The starting design is a 126-residue nanobody directed at a bacterial mitomycin resistance protein. All structures and binding effects described here are computed, and none has been measured.

Target sequence: MKTTRTGNDDKIVRLTDIPNIGPAMARDLNLLGIKQPEQLRGRDPYLLYGDLCRITGKHQDPCVLDVFIAAVRFLAGEPARPWYHYTAERKATLRRKKAADGSR

Starting nanobody: QVQLQESGGGLVQAGGSLRLSCAASGGTISNYNVAWFRQAPGKAREFAAGITAKDGSTDYEDSVKGRFTISRDNAKNTMYLQMNSLKPEDTAVYYCAAFGLSPYDGPSDEDEGYYWGKGTQVTVSS

Predicted structure:
């Protein structure tokens, strides 16, 4: 349990220093114009995921969205958590969005 | 293809304890990040506890931290959730789930995610 706010701010220099973010995820963030952790701070992970799908022209694995949620929350000072911590929240949020669209 | 089966749910009085089991077949549980989720009546499913494949690091939702303990027995291909000091608010269907080592390793369907069990009911009476 070594995921305090102090650790977050002092040791995060590269995108791959962020929990859950390896080289493949860092390349996806680069496609979004995000090269440094500061550029990810405060972003909307749902919009980032939608932009990634649009830019690449393909539906990305939904767990990529979970990584974006985890990363943004970690940079906001929450503890480091694995991406699947957010899977249920993500599914619930997307279900609400589909319902609000009125399509069924 | 991994199949997960929960057991150990039931009715228990507040303050009591239960131990849930999640037995895996069709795959080796130590190759996956594994977690428990729960869904209370009328509410969205939420994360409760998880344990990583890599080093066994654990993660808990704040409302269960200190009361719940996740563990696994790789020899039995089984994950466990020890639930102590149970409260009526813990009443839910509890699901086990398995996730790949990387977010790119999961099954392909946009809303399905990884492998999920069918759930086991835990009811905590006041």
């Amino acid at each position: 349990m070594k995921t305090t706010r102090t650790g977050n701010d002092d040791k995060i220099v590269r995108l791959t220093d962020i929990p859950n973010i390896g080289p493949a995820m860092a390349r996806d963030l680069n496609l979004l114009g995000i090269k440094q952790p500061e550029q990810l701070r405060g972003r909307d992970p749902y919009l980032l995921y939608g932009d990634l799908c649009r830019i690449t022209g393909k539906h990305q694995d939904p767990c990529v969205l979970d990584v974006f949620i985890a990363a943004v929350r970690f940079l906001a000072g929450e503890p480091a958590r694995p991406w699947y911590h957010y899977t249920a929240e993500r599914k619930a949020t997307l279900r609400r969005k589909k319902a609000a669209d009125g399509s069924r | 293809q991994v199949q997960l089966q929960e057991s150990g749910g039931g009715l228990v009085q507040a303050g009591g304890s239960l131990r849930l089991s999640c037995a895996a077949s069709g795959g080796t549980i130590s190759n996956y990040n594994v977690a428990w989720f729960r869904q209370a009546p009328g509410k969205a499913r939420e994360f409760a506890a998880g344990i990583t494949a890599k080093d066994g690091s654990t993660d808990y939702e704040d409302s269960v931290k200190g009361r719940f303990t996740i563990s696994r027995d790789n020899a039995k291909n089984t994950m466990y959730l020890q639930m102590n000091s149970l409260k009526p608010e813990d009443t839910a269907v509890y699901y086990c789930a398995a996730f790949g080592l990387s977010p790119y390793d999961g099954p392909s369907d946009e809303d399905e995610g990884y492998y999920w069990g069918k759930g086991t009911q835990v009811t905590v009476s006041s």

Residues are numbered sequentially along each chain, not by an antibody scheme.

The nanobody sits against a mostly helical surface. In its CDR3 loop, Phe99 lies against target Trp83, Tyr84 and Thr87, Pro103 against target Cys63, Val67 and Trp83, and Tyr114 against target Cys63. Binder Tyr104 covers target Ala24, Met25 and Val64 and hydrogen-bonds to target Asp28.

CDR1 residues Asn33 and Ala35 meet target Tyr84. In CDR2, Asp59 forms a salt bridge with target Arg81. The framework also takes part, with Phe47 against target Tyr84 and His85, and Phe37 and Arg45 against target Ala88.

## Round 1: Y104W

Our model suggests that Y104W greatly hinders recognition of the target. The variant has no reliable pose, so we can reason only from the old contacts. Tryptophan lacks the hydroxyl that tyrosine can offer target Asp28, and its larger ring may fit poorly beside target Ala24, Met25 and Val64. The starting design remains the running best.

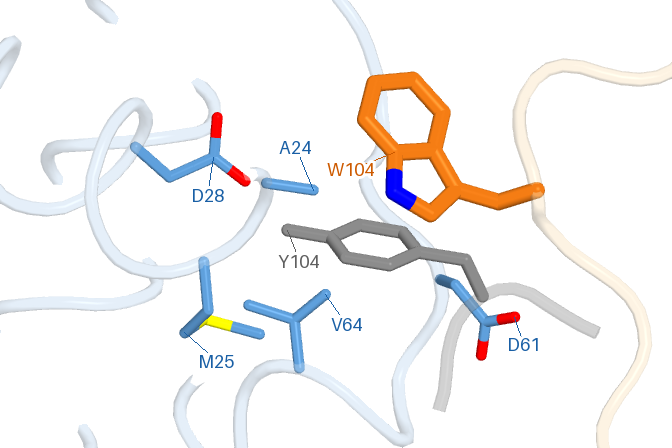
Y104W is overlaid on the earlier pose, with the old side chain gray, the new one orange, and target Ala24, Met25, Asp28, Asp61 and Val64 blue. Here and below, any dashes link polar atoms that lie close in one sampled model; the text goes by what most predictions agree on, which may be fewer bonds.

## Round 2: A35M and D109Y

Once A35M and D109Y are in the sequence, affinity is predicted to be much lower. Binder Ala35 rests against target Tyr84, whereas CDR3 Asp109 has no lasting target contact. Methionine may crowd that tyrosine, but with two mutations and no dependable pose, neither can be singled out. Both are dropped.

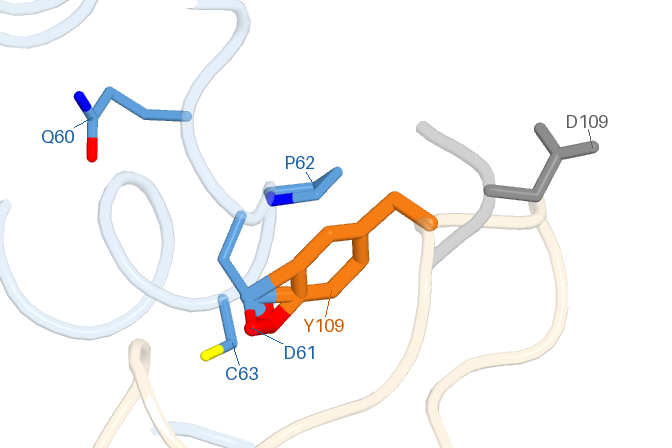
D109Y is shown with target Gln60, Asp61, Pro62 and Cys63.

## Round 3: I51Y

With I51Y, predicted binding improves. This CDR2 position only grazes target Tyr84, whether it holds isoleucine or tyrosine. Its binder neighbor Thr52, however, gains a hydrogen bond to that target residue, so the benefit may be indirect, through a shift in the loop. I51Y joins the running best.

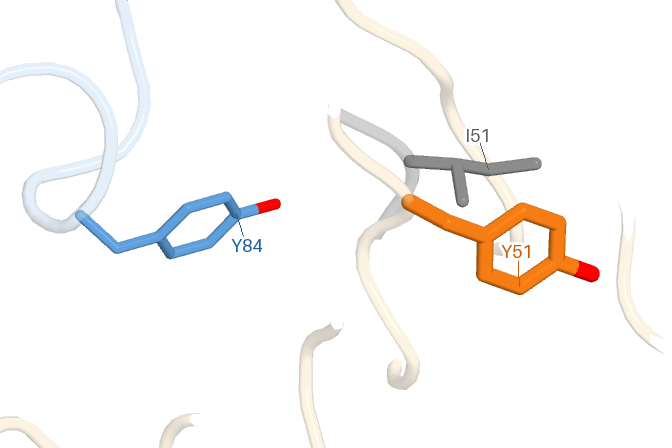
I51Y is shown with target Tyr84.

## Round 4: Y104E and P107G

Our model suggests that Y104E with P107G severely impairs recognition, and neither is kept. No clear pose emerges. Glutamate removes the ring covering target Ala24, Met25 and Val64, while glycine replaces a CDR3 proline that only brushes target Asp61. Proline stiffens a backbone and glycine frees it, so a looser loop could matter as much as the lost ring.

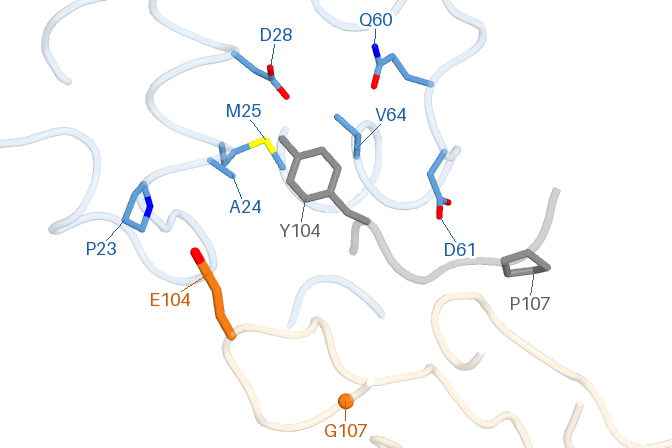
Y104E and P107G are overlaid on the earlier pose with target Pro23, Ala24, Met25, Asp28, Gln60, Asp61 and Val64.

## Round 5: A35L and E110I

Once A35L and E110I are in place, expected affinity is lower. The nanobody adopts a different pose, in which its Leu35 reaches target Trp83 as well as Tyr84. In CDR3, Glu110 had touched target Pro62 and made a backbone hydrogen bond with target Arg90, and Ile110 keeps neither contact. The added packing apparently fails to offset the other changes, and the running best stands.

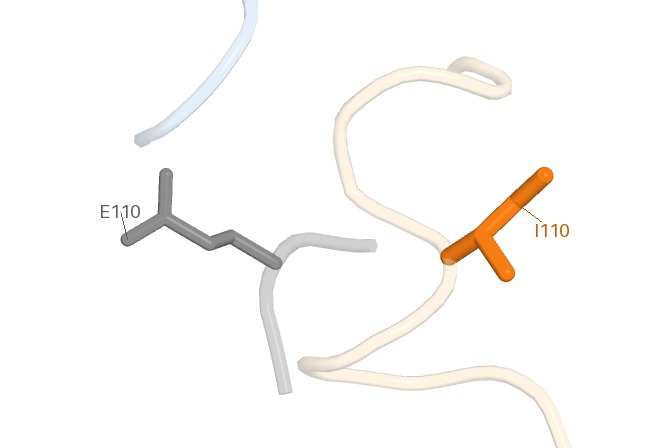
E110I is shown with the old binder overlaid on the new pose and no target residue near enough to draw.

## Round 6: F99I and P103N

With F99I and P103N, modelled binding weakens sharply, and the pair is discarded. Both original CDR3 residues press against target Trp83. Isoleucine gives up an aromatic face, and asparagine brings a polar amide to the nonpolar patch around target Cys63 and Val67. Either could disturb the packing, though the variant's pose is too uncertain to tell.

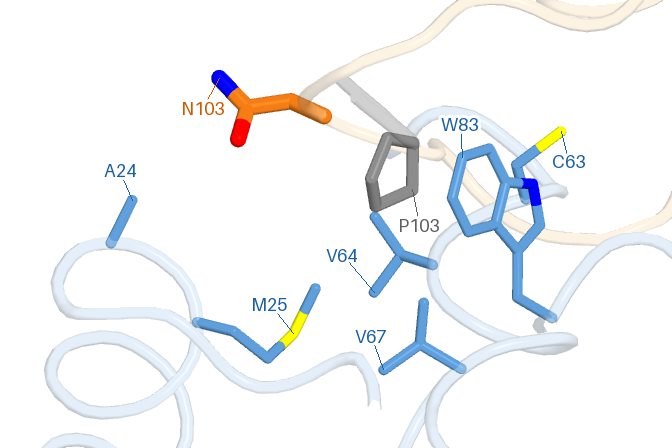
P103N is overlaid on the earlier pose with target Ala24, Met25, Cys63, Val64, Val67 and Trp83.

## Round 7: L101R

Our model suggests that L101R strongly hinders recognition. CDR3 Leu101 has no stable target contact, and the variant cannot be placed with confidence, so the contacts do not explain the loss. The running best keeps its leucine.

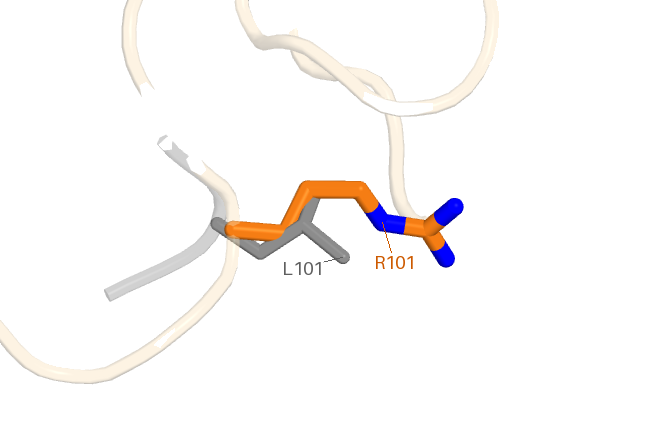
L101R is overlaid on the earlier pose, with no target residue close enough to draw.

## Round 8: F99W

Once F99W is in the sequence, predicted affinity is far lower, and the mutation is dropped. Binder Phe99 fits among target Trp83, Tyr84 and Thr87, whereas tryptophan yields no trustworthy pose. This single mutation suggests that being aromatic is not enough here, and that ring size and shape matter too.

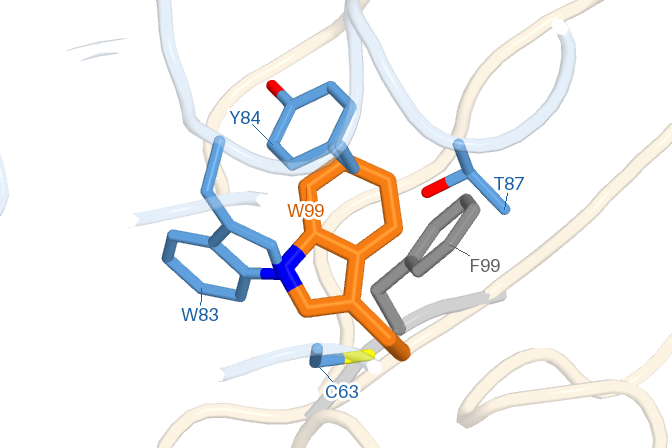
F99W is overlaid on the earlier pose with target Cys63, Trp83, Tyr84 and Thr87.

## Round 9: D59A and G100Y

With D59A and G100Y, computed binding weakens greatly. Alanine cannot reproduce binder Asp59's salt bridge to target Arg81 or its hydrogen bond to target His85, and offers less surface to target Pro82. Tyrosine adds a large ring where CDR3 Gly100 only skims target Trp83. The lost polar contacts are a plausible cause, but the pose is unresolved and the two effects cannot be separated. Neither mutation is kept.

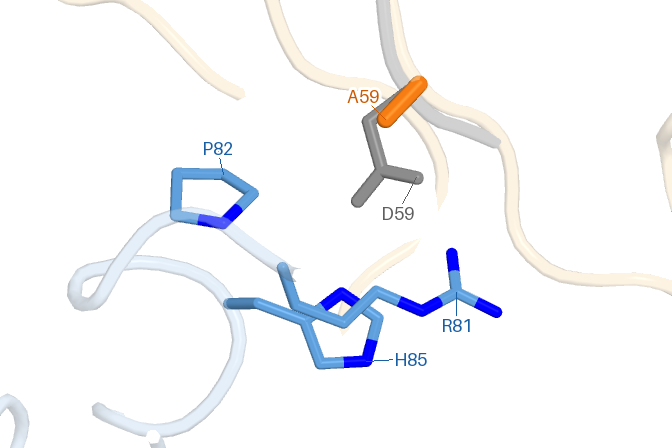
D59A is overlaid on the earlier pose with target Arg81, Pro82 and His85.

## Round 10: G100V and L101I

Our model suggests that G100V with L101I hinders recognition. Binder Val100, like the glycine before it, hardly reaches target Trp83, and Ile101 gains only a glancing contact there. Meanwhile, binder Gly106 loses its backbone hydrogen bond to target Asp61. Both new side chains branch next to the backbone, which may reshape CDR3. The running best is unchanged.

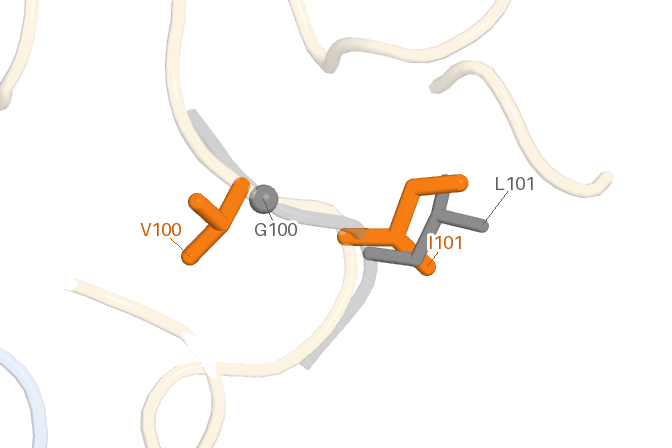
G100V and L101I are shown with no target residue near enough to draw.

## Round 11: A53G and E110G

Once A53G and E110G are in place, affinity is expected to stay about the same. CDR2 position 53 has no lasting target contact before or after. Binder Gly110 loses the hydrogen bond with target Arg90 and only brushes target His59 and Pro62. Glu110's contacts therefore seem dispensable, hinting that their loss alone does not explain round 5. The pair is not carried forward.

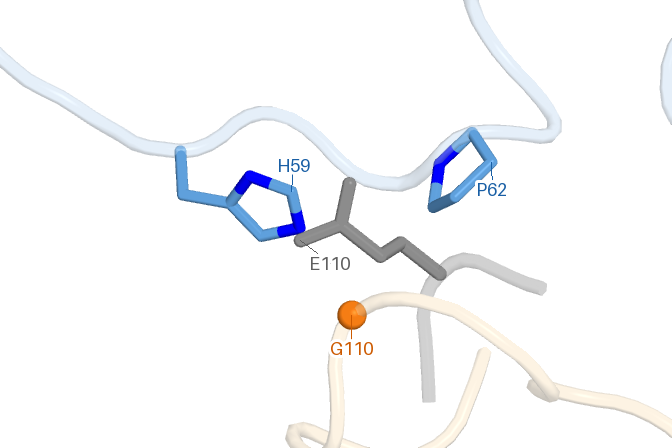
E110G is shown with target His59 and Pro62.

## Round 12: A35Q and T52S

With A35Q and T52S, predicted binding falls steeply, and both are dropped. There is no reliable new pose. Both binder positions had engaged target Tyr84, Ala35 by packing and Thr52 by a hydrogen bond. Serine retains a hydroxyl, while glutamine is much longer than alanine. Crowding at position 35 would also fit rounds 2 and 5, although none of these variants isolates it.

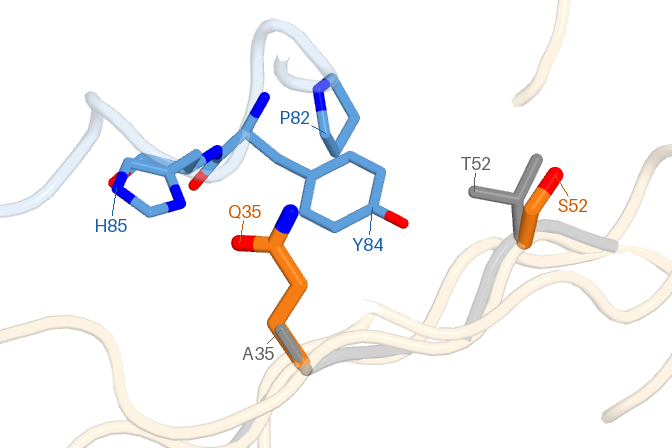
A35Q and T52S are overlaid on the earlier pose with target Pro82, Tyr84 and His85.

## Round 13: G100L and G113L

Our model suggests that G100L with G113L greatly impairs recognition. Neither CDR3 leucine adds real contact: position 100 still only grazes target Trp83, and position 113 still has no steady partner. Binder Tyr114 gains packing against target Trp83, but framework Arg45 loses its contact with target Ala88. Replacing two flexible glycines may shift how the loop and framework sit. The running best stands.

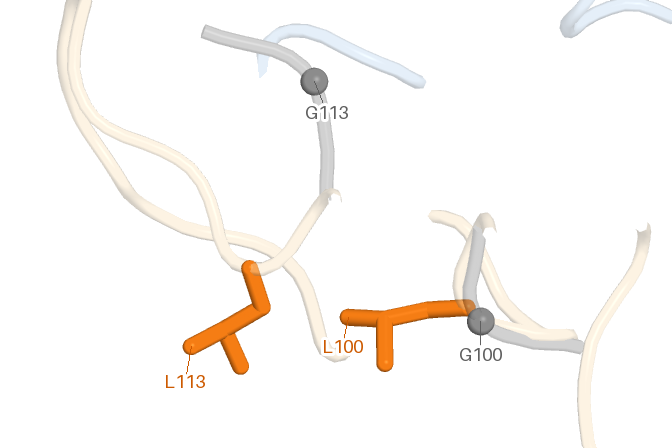
G113L and G100L are shown with the old binder overlaid on the new pose and no target residue close enough to draw.

## Round 14: N33I and F99L

Once N33I and F99L are in the sequence, modelled affinity is much lower, and neither is kept. The pose becomes uncertain. Both original binder residues lie against target Tyr84, and Phe99 also meets target Trp83 and Thr87. Leucine is hydrophobic but lacks a flat ring, so the result fits the preference for phenylalanine suggested by rounds 6 and 8, though N33I may contribute.

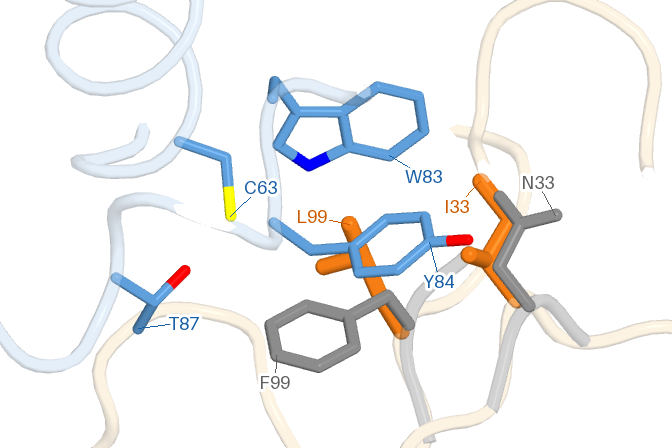
F99L and N33I are overlaid on the earlier pose with target Cys63, Trp83, Tyr84 and Thr87.

## Round 15: T52D and Y114D

With T52D and Y114D, predicted binding improves. Binder Tyr114 has no steady target contact by this stage, whereas Asp114 forms a salt bridge with target Lys91. Binder Asp52 gives up threonine's hydrogen bond and only brushes target Tyr84, and binder Ala35 also loses its packing there. The new charge pair plausibly outweighs those losses, though neither mutation is tested alone. Both join I51Y in the running best.

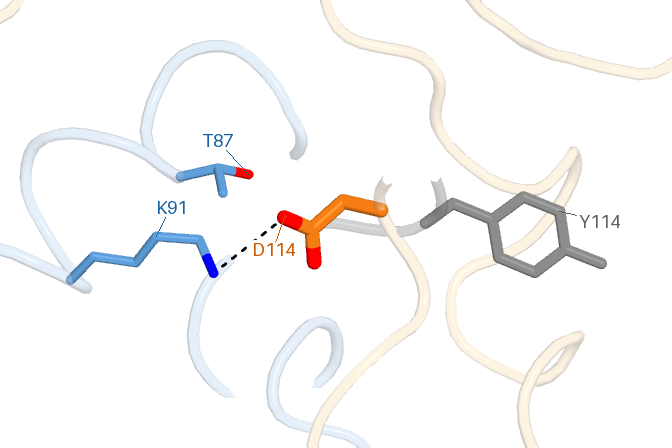
Y114D is shown with target Thr87 and Lys91.

## Round 16: G100K and L101K

Our model suggests that G100K with L101K enhances recognition, and both enter the running best. Where glycine only skimmed target Trp83, binder Lys100 forms a salt bridge with target Asp61 and lies against target Cys63. Its flexible chain and charged tip may supply what tyrosine, valine and leucine could not.

Binder Lys101, like leucine, has no stable target contact. The contacts do not explain why lysine is accepted here when arginine fares so poorly in round 7, though the surrounding sequence now differs.

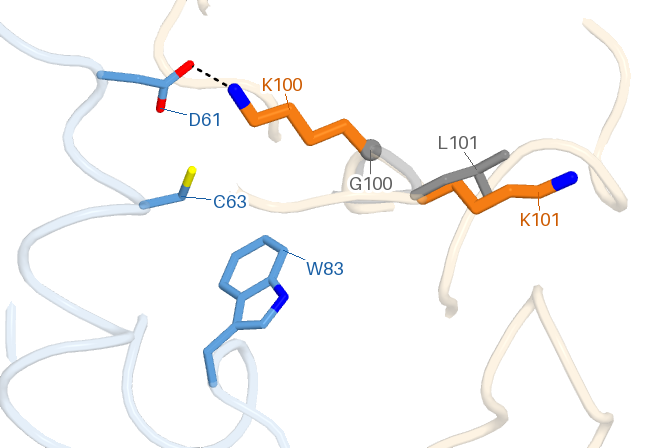
G100K and L101K are shown with target Asp61, Cys63 and Trp83.

## Round 17: G106E

Once G106E is in place, predicted affinity is essentially unchanged. CDR3 Gly106 makes no lasting target contact in the running best, and glutamate finds none either, consistent with a neutral result. The mutation is not kept.

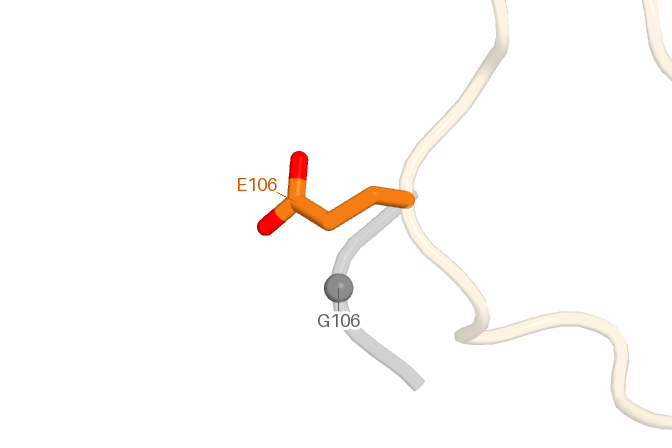
G106E is shown with the old binder overlaid on the new pose and no target residue near enough to draw.

## Round 18: Y104E and G106E

With Y104E and G106E, computed binding holds about steady. Binder Glu106 again finds no partner. Binder Glu104 loses tyrosine's hydrogen bond to target Asp28, but nestles against target Gly22, Ala24 and Met25 and hydrogen-bonds to their backbone. Exposed backbone amides at the start of a helix often welcome a carboxylate, which may make this an even trade. The loss in round 4 may therefore reflect P107G or the earlier sequence context. The running best stays as it is.

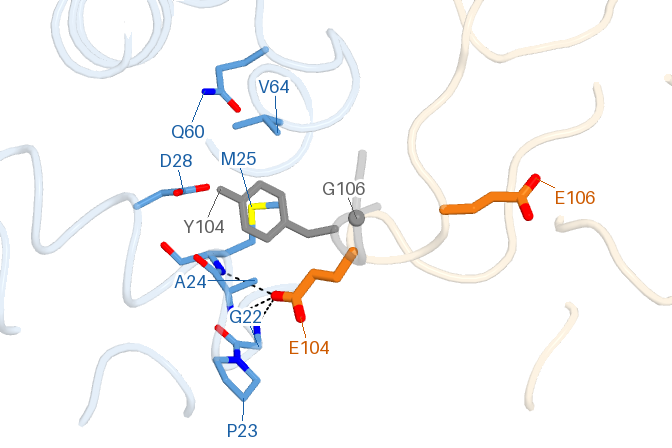
Y104E and G106E are shown with target Gly22, Pro23, Ala24, Met25, Asp28, Gln60 and Val64.

## The final design and what the target favors

The overall best is the design from round 16, carrying I51Y, T52D, G100K, L101K and Y114D. It is predicted to bind far better than the start, and its interface is modelled with confidence.

Final nanobody: QVQLQESGGGLVQAGGSLRLSCAASGGTISNYNVAWFRQAPGKAREFAAGYDAKDGSTDYEDSVKGRFTISRDNAKNTMYLQMNSLKPEDTAVYYCAAFKKSPYDGPSDEDEGDYWGKGTQVTVSS

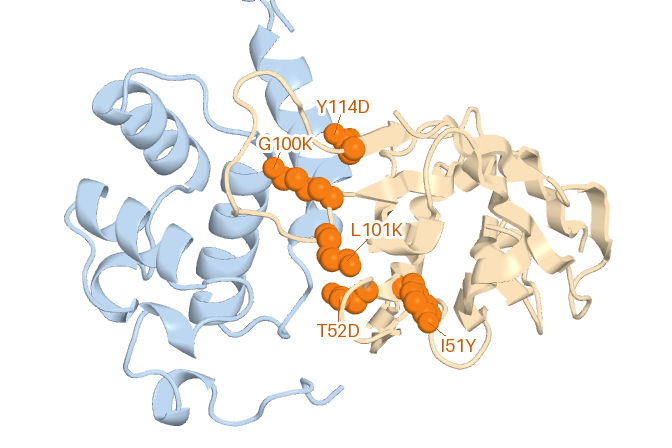
The final complex is shown with the target pale blue, the binder pale orange, and side chains that differ from the start as orange spheres.

The predictions favor a closely fitted nonpolar center. Binder Phe99 and Pro103 cover the patch around target Trp83, supported by binder Asn33 on target Tyr84, Phe47 on target His85, and Phe37 and Arg45 on target Ala88. Binder position 104 suits a side chain that both packs and hydrogen-bonds near target Ala24 and Met25: tyrosine or, in the final sequence context, glutamate.

Around that center, they favor complementary charges. Binder Asp59 pairs with target Arg81, and binder Lys100 with target Asp61. Binder Glu112 pairs with target Arg90 and Lys91, and that lysine also meets binder Asp114 and Trp116. Tyrosine at binder position 51 appears to help indirectly.

The predictions argue against tryptophan at binder positions 99 and 104 and arginine at 101. Less firmly, because the evidence comes from paired mutations, they discourage enlarging the binder's Ala35, removing its Asp59, replacing its Phe99 with an aliphatic residue, giving up its CDR3 prolines, or putting a hydrophobic side chain at position 100.